# Mutating a helical minibinder against the ferredoxin subunit of methanesulfonate monooxygenase

The target was the ferredoxin subunit of methanesulfonate monooxygenase, from Pseudomonadota.

Target sequence: MNADDPTWSKLCSLAELKEDALHPMEIDGIPVLVVNGRDKRLVIPRSCPHMANSLAEGAFDGHVLTCTKHLWQWSIDEGGEPVGMAEAPLLCYETLESNGELFCRAATELKYEHEDDDA

The site consisted mostly of loops and strands. On the target, acidic E57 and D61 and basic K69 supplied charge, while A59, V64, T66, T68, L71 and M85 offered surfaces to pack against.

Starting binder, 76 residues: SEFLRRVAMAIDKMVEKEGEESVEDMLENLEDYAKRYARYQAKKEGLSEKEEEELFEEEFSILKDILYERLERKNQ

In silico complex, binder last:
Amino acid sequence: MNADDPTWSKLCSLAELKEDALHPMEIDGIPVLVVNGRDKRLVIPRSCPHMANSLAEGAFDGHVLTCTKHLWQWSIDEGGEPVGMAEAPLLCYETLESNGELFCRAATELKYEHEDDDA
Amino acid sequence: SEFLRRVAMAIDKMVEKEGEESVEDMLENLEDYAKRYARYQAKKEGLSEKEEEELFEEEFSILKDILYERLERKNQ
Repeated sequence: MNADDPTWSKLCSLAELKEDALHPMEIDGIPVLVVNGRDKRLVIPRSCPHMANSLAEGAFDGHVLTCTKHLWQWSIDEGGEPVGMAEAPLLCYETLESNGELFCRAATELKYEHEDDDA
Repeated sequence: SEFLRRVAMAIDKMVEKEGEESVEDMLENLEDYAKRYARYQAKKEGLSEKEEEELFEEEFSILKDILYERLERKNQ
């Protein structure tokens, strides 16, 4: 990845991120969630893959993110892969870290299937 | 276990925002989770319907105990 590519937008300074914490933020008007894990960092949509619920209010122990609605879990260390019963992985925005800054590439907001016609 | 610890953390978050959701809604969510967990384990390990039902009841009971313990702490 190359920070000179103009499609990268600065999201935040890495110094702003508390360890093992969730940070709601925006990139170019798109709401995102920075999941700053112990061993890996992801930028994800705020919506839960399962149904309308905000992951910004989820439980996070630095490794596994748990949604509070139906307790689906994802491993951040493995890039948002399901743990146990979760049936869909987290969608992740492309990121780049350069000179202590976190950049994100978000041409369009990533959305899960349920967000447009929930039953 | 790590599973129960993470679930307890999620229940803590549920309780923190109780004013936005009723206790009945929380219980419904935990019941649905326990059903899905039991089905998942039953498929993975080849459990009978009876074994799956017993696992569901056991998991749901544990989750309810955690929820009510956390609600009691919050109200003190």

The binder's first helix lay along the target's G58 to L71 region, and its second reached the target's K69, L71, G84 and M85. All structures and binding effects here were computed, so however plausible, they remain unmeasured predictions. Each design added mutations to the running best, initially the starting binder, and was compared with it. Mutations always refer to the binder.

## Design 1: R5Y/K13T/M14H/N29Y

R5Y/K13T/M14H/N29Y was predicted to diminish binding sharply, and no reliable complex emerged. Binder R5 had formed a salt bridge with target D61, while binder K13 and M14 together covered the target's G58, A59, T68 and L71. Binder N29 had only grazed target K69 and H70. Shorter threonine and polar histidine may have been poor substitutes for two long packing side chains, though no mutation could be blamed individually.

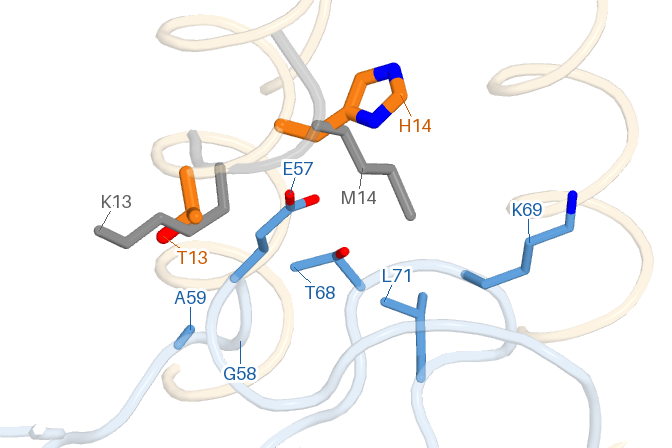
Binder mutations K13T and M14H near target G58, A59, T68 and L71, with old side chains gray, new ones orange and target residues blue. Each close-up shows one of several predicted models, with close polar atoms joined by dashes; a bond that most other predictions lack is treated as absent in the text.

## Design 2: N29I

With N29I, predicted binding improved. The asparagine on helix 2 had only brushed the target's K69 and H70, whereas isoleucine packed against K69. Lysine has a hydrocarbon stalk beneath its charged tip, which probably made it a good partner for a nonpolar side chain. This design became the running best.

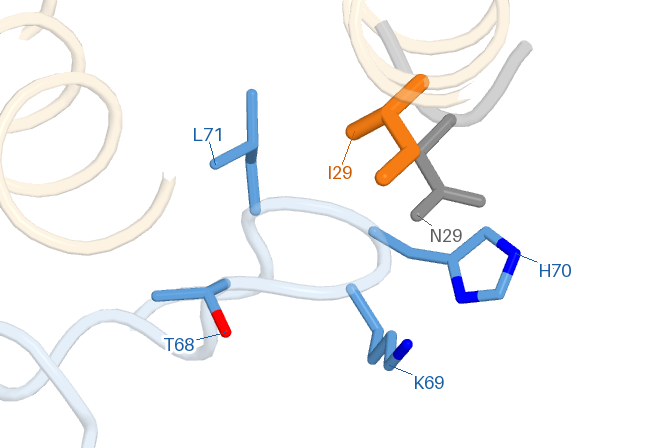
Binder mutation N29I beside target T68, K69, H70 and L71.

## Design 3: R6K/V7T/E20R/Y33W

Predicted binding for R6K/V7T/E20R/Y33W was greatly reduced, leaving no dependable pose to inspect. Binder R6 had packed on target D61 and V64 and paired with the charge of D61, and binder Y33 had rested on target L71 and M85. Lysine's smaller charged head or tryptophan's bulk might have disturbed these contacts, as might a polar threonine near target L71. Any benefit from removing binder E20's negative charge near target E57 was hidden.

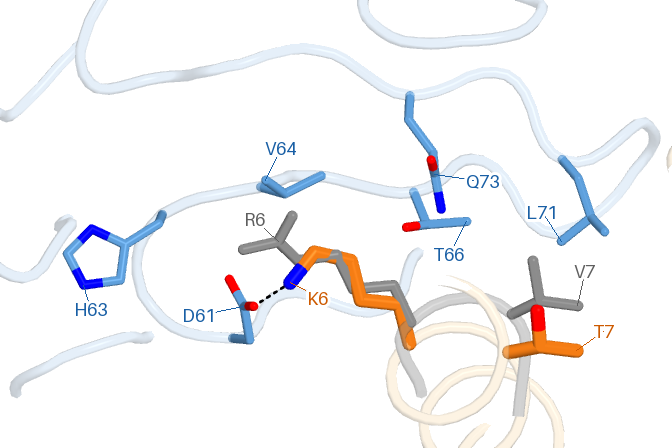
Binder mutations R6K and V7T near target D61, V64, L71 and Q73.

## Design 4: Y37L

Y37L left predicted binding essentially unchanged. In the running best, this helix 2 tyrosine made only glancing contact with target M85. Leucine packed against that methionine, and binder R5 gained packing on target D61, but the added contact brought no clear benefit. The mutation was not kept.

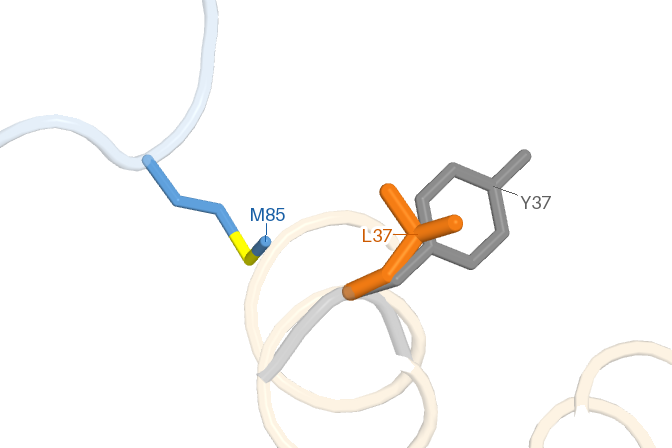
Binder mutation Y37L next to target M85.

## Design 5: Y40F

Y40F made no appreciable difference to predicted binding. Both rings packed against the target's G84 and M85 from helix 2, suggesting that the tyrosine hydroxyl contributed little. Tyrosine stayed.

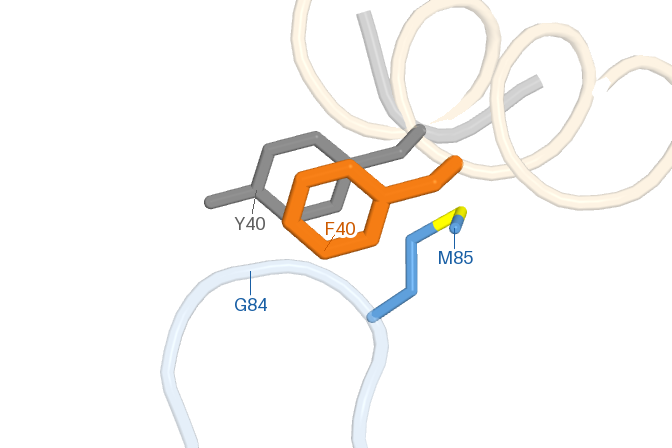
Binder mutation Y40F beside target G84 and M85.

## Design 6: F3L/Y33K/Y40G

F3L/Y33K/Y40G was predicted to diminish binding substantially. Binder position 3 went from packing on target Q73 to skimming Q73 and V83. Binder K33 still reached target L71 and hydrogen-bonded to Q73, but lost M85, and binder G40 had no lasting target contact.

Two rings had thus left the target's M85, and a charge had arrived beside nonpolar L71. Either could have been costly, as could glycine's tendency to destabilize helices.

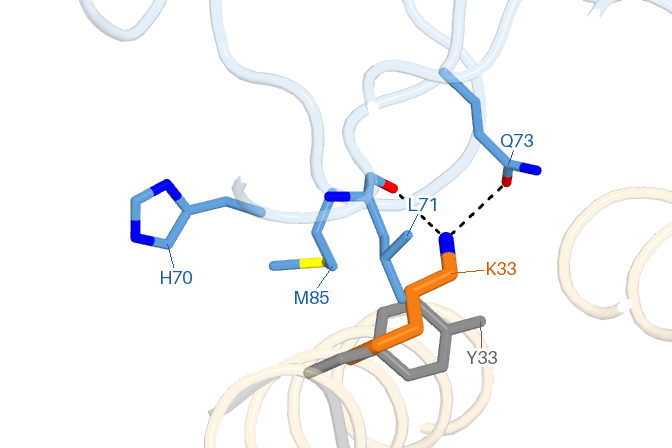
Binder mutation Y33K among target H70, L71, Q73 and M85.

## Design 7: R6Q/M9Y/E21F/Y33H

R6Q/M9Y/E21F/Y33H greatly reduced predicted binding and gave no trustworthy pose. The mutations removed the charges behind two salt bridges, binder R6 to target D61 and binder E21 to target K69. They also replaced binder M9, which lay against target D61, and put a more polar ring where binder Y33 had met target L71 and M85. Several losses may have added up.

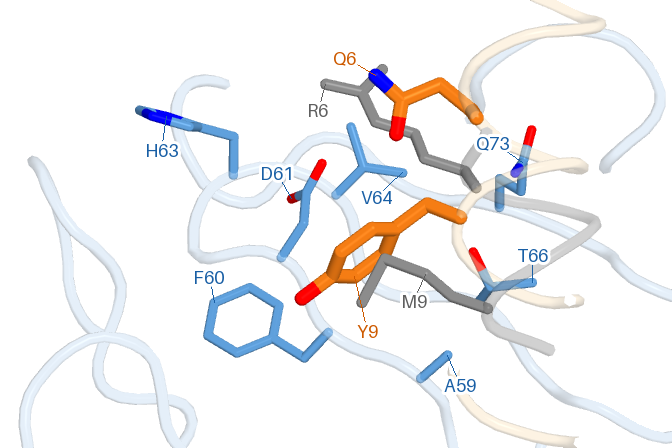
Binder mutations R6Q and M9Y near target A59, F60, D61 and V64.

## Design 8: F3Y/R6H/A10L/R36Y

For F3Y/R6H/A10L/R36Y, predicted binding was reduced, and the binder shifted on the target. Binder H6 kept its packing on target D61 and V64, but a hydrogen bond replaced the salt bridge. Binder position 10 moved from target T66 to A59 and T68, position 3 from Q73 to L71 and M85, and position 36 from M85 to H70.

Binder V7 and M9 gained contacts, but binder K13 lost target A59, and binder M14 lost target T68 and L71. The larger leucine may have pushed helix 1 out of place, with the new contacts failing to compensate.

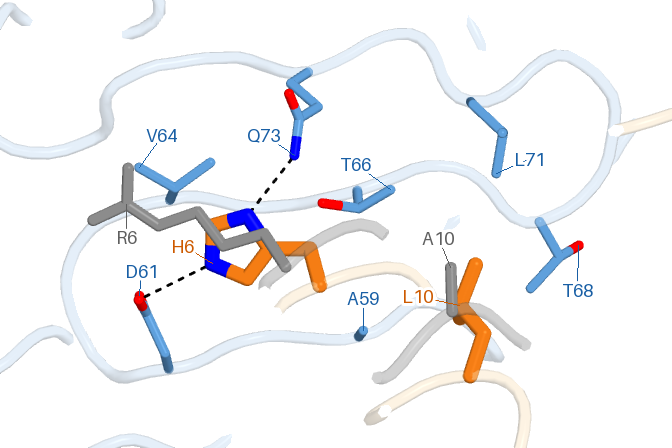
Binder mutations R6H and A10L near target A59, D61, V64, T66 and T68.

## Design 9: F3N/R5A/Y40T

Predicted binding held about level with F3N/R5A/Y40T. Binder N3 traded packing on target Q73 for a hydrogen bond, A5 gave up the salt bridge to target D61, and T40 retained only a light touch on target M85. Binder M9 picked up target F60. Positions 5 and 40 therefore looked dispensable, although gains could have masked losses. The running best stood.

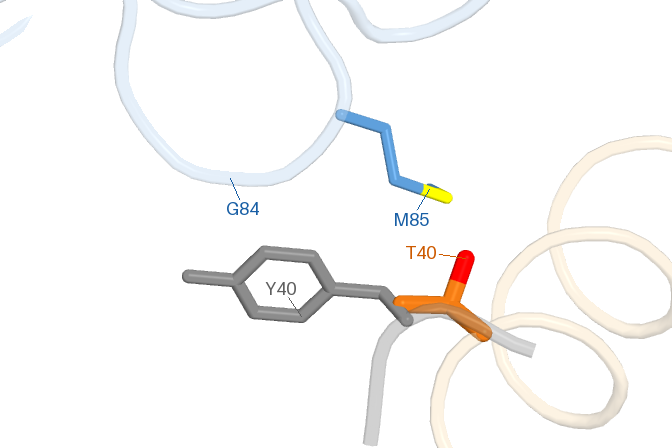
Binder mutation Y40T beside target G84 and M85.

## Design 10: A10L

A10L on its own was predicted to diminish binding severely, and the complex could no longer be placed with confidence. The alanine on helix 1 had packed directly on target T66, probably leaving too little room for leucine. That reading also fitted design 8, where leucine was accommodated, alongside other mutations, in a shifted and less favorable pose.

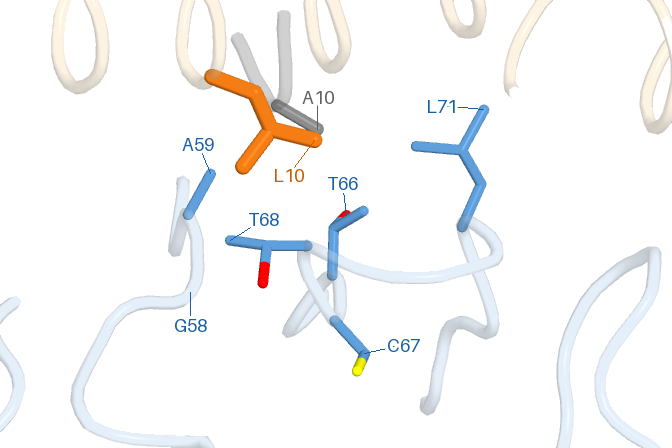
Binder mutation A10L near target A59, T66, T68 and L71.

## Design 11: K17R/Y33F/Y37N

K17R/Y33F/Y37N was predicted to boost binding. Binder K17 had formed a salt bridge with target E57, whereas arginine here hydrogen-bonded to target T68 and came near the like charge of K69. Binder F33 preserved the packing on target L71 and M85, and N37 stayed as marginal to M85 as tyrosine had been.

Arginine's hydrogen-bonding head or a more hydrophobic ring at position 33 may have helped, but the contacts did not clearly explain the gain. All three mutations were carried forward.

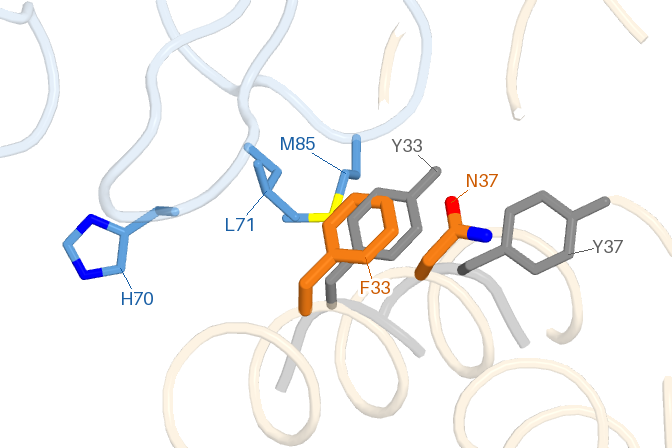
Binder mutations Y33F and Y37N near target H70, L71 and M85.

## Design 12: F3Q

After F3Q, predicted binding was much the same. The phenylalanine near the start of helix 1 had packed on target Q73, which glutamine scarcely reached. Together with design 9, this suggested that the ring was unnecessary. The mutation was not adopted.

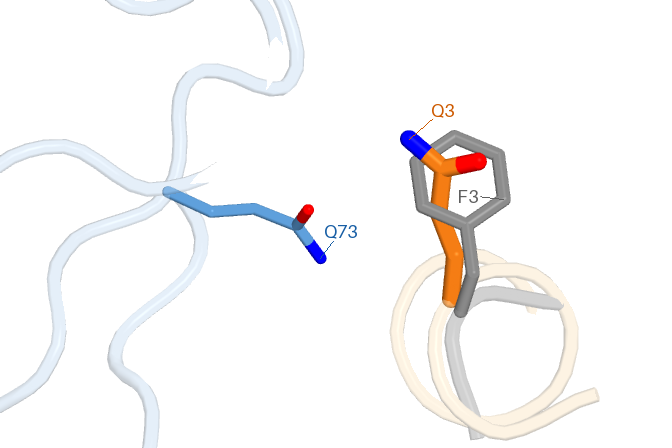
Binder mutation F3Q next to target Q73.

## Design 13: V7I/E58S/I62T/E72R

V7I/E58S/I62T/E72R improved predicted binding. Binder V7 had only grazed target L71 and Q73, while isoleucine, one carbon larger, packed on L71. The other three positions lay on binder helix 3 and had no persistent target contact before or after.

Better hydrophobic fit at position 7 was the most direct explanation, but the others might have acted through the fold or by making the binder less negative. All four entered the running best.

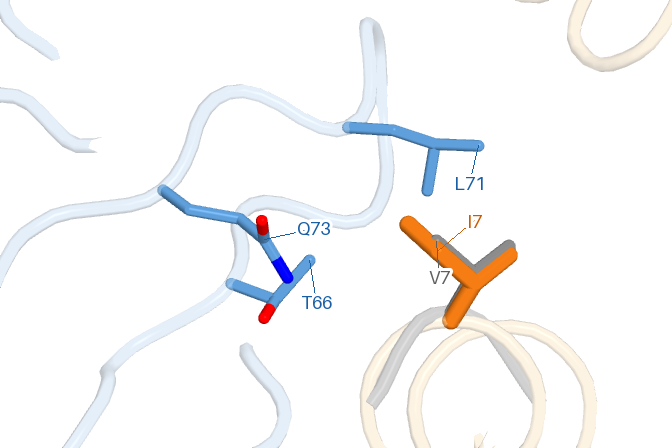
Binder mutation V7I near target T66, L71 and Q73.

## Design 14: E2R/R6E/D32N

With E2R/R6E/D32N, predicted binding was sharply reduced. Binder E6 still packed on target V64, but put a negative charge beside target D61 where arginine had made a salt bridge. Binder R2 removed a similar repulsion from D61, yet only brushed V64, and binder position 32 lost its faint contact with target H70. The charge reversal at position 6 was the likeliest cause, though it was not tested alone.

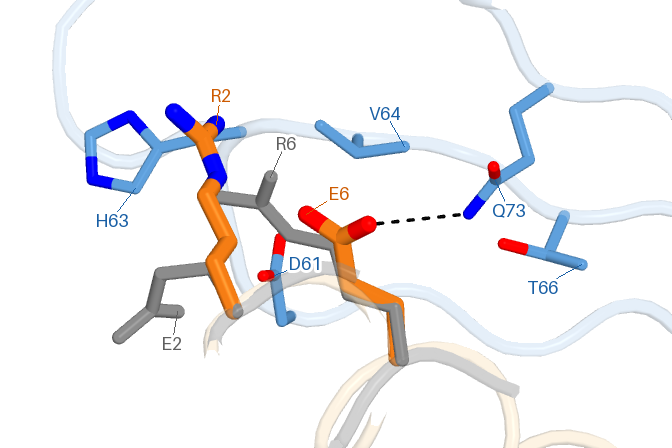
Binder mutations R6E and E2R near target D61, H63 and V64.

## Design 15: R6N/I7Y/M14H

R6N/I7Y/M14H was predicted to diminish binding heavily, with no credible pose. All three positions faced the target from helix 1: R6 at target D61 and V64, I7 at L71, and M14 at T68 and L71. Asparagine could not supply the charge, and two rigid, partly polar rings may have fitted poorly around the target's leucine.

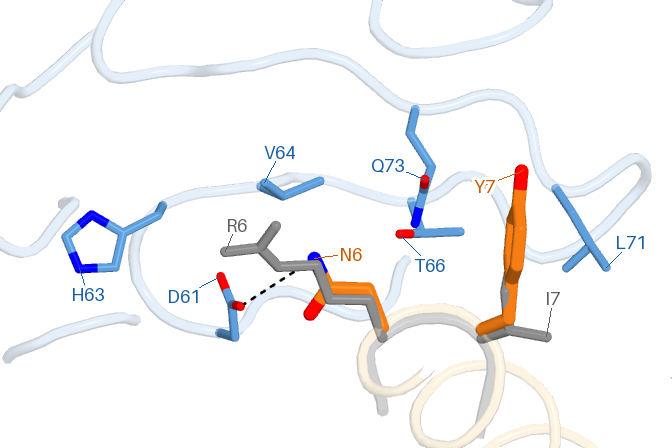
Binder mutations R6N and I7Y near target D61, V64, T66 and L71.

## Design 16: A10F/R17K/R36Y

Predicted binding fell steeply with A10F/R17K/R36Y, and the binder's placement became uncertain. In the running best, binder R17 now made a salt bridge with target E57 and hydrogen bonds to its backbone and to T68, while binder R36 packed on target M85. Changing these may have hurt, but given the A10L result, crowding of target T66 by phenylalanine was the leading suspect.

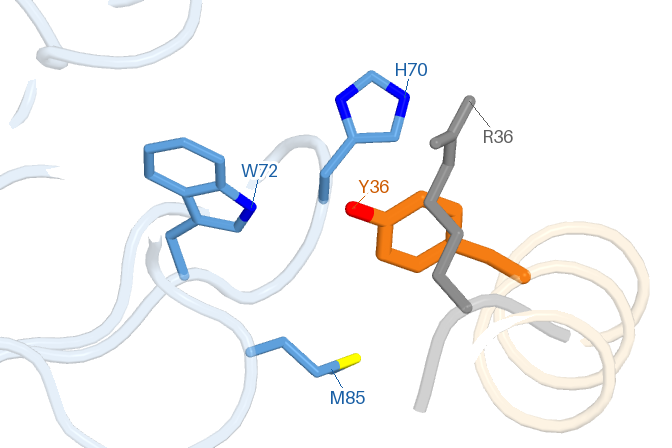
Binder mutation R36Y near target H70, W72 and M85.

## Design 17: R5N/R6Q/A10F/I29L

R5N/R6Q/A10F/I29L left predicted binding greatly reduced, without a convincing complex. It removed both arginines that paired with target D61 and again put a large ring where alanine had met target T66. Either change could plausibly have sufficed. Binder I29 by now only skimmed target T68 and K69, and the effect of leucine there could not be separated.

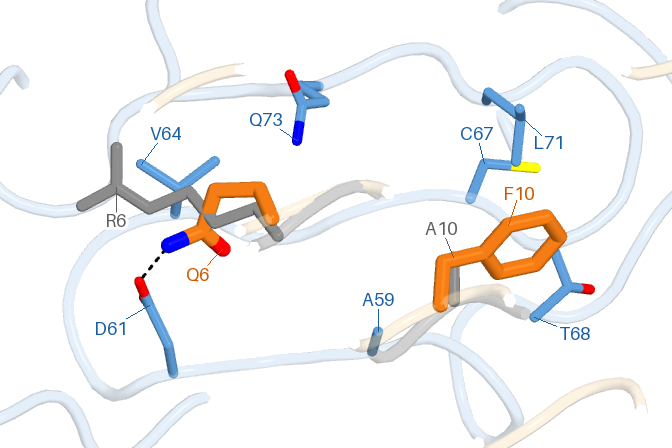
Binder mutations A10F and R6Q near target A59, D61, V64 and T68.

## Design 18: L55Y

Predicted binding was effectively unchanged by L55Y. Neither leucine nor tyrosine at this helix 3 position made sustained contact with the target, so little effect was to be expected. Leucine was retained.

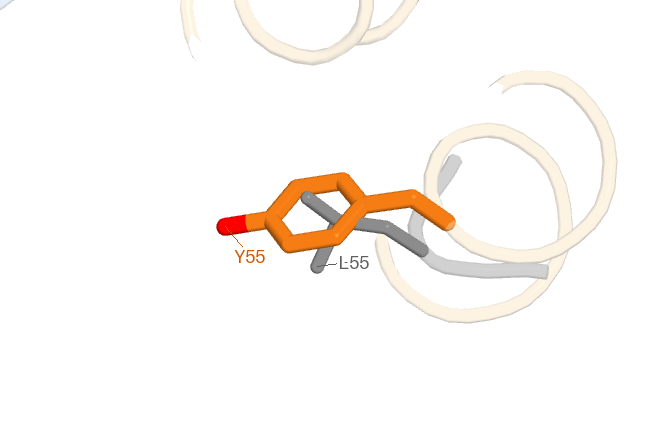
Binder mutation L55Y, with no target residue close enough to be drawn.

## What this target wants from a binder

Design 13 was the overall best, carrying V7I/K17R/N29I/Y33F/Y37N/E58S/I62T/E72R. Its predicted binding was greatly improved over the start, and its interface was modelled with confidence.

Final binder: SEFLRRIAMAIDKMVEREGEESVEDMLEILEDFAKRNARYQAKKEGLSEKEEEELFESEFSTLKDILYERLRRKNQ

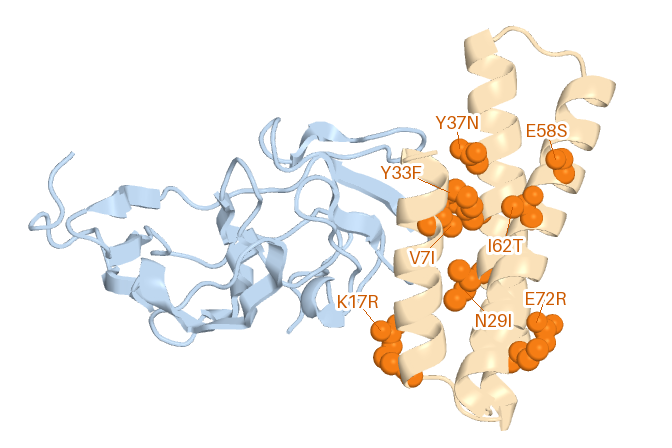
The final complex, with the target pale blue, the binder pale orange and side chains that differ from the start as orange spheres.

The predictions favored a close-fitting first helix, with small alanine at binder position 10 against target T66. Around it, binder I7, M14 and F33 gave target L71 nonpolar partners, and the long side chain of binder K13 lay across target G58, A59 and T68. Isoleucine at binder position 29, near target K69, was the only mutation predicted to boost binding by itself.

They also favored positive charge facing the target's acids, with binder R6 at D61 and binder R17 at E57. Every design that replaced R6 had reduced predicted binding, although each carried other mutations too. Target M85 was covered by binder F33, R36 and Y40, while binder positions 3, 5, 37 and 40 tolerated at least some substitutions.

The clearest thing to avoid was bulk at binder position 10. With less certainty, the predictions also argued against an acid at position 6, histidine at 14, charged or more polar residues at 33, and stripping both rings from target M85 at once.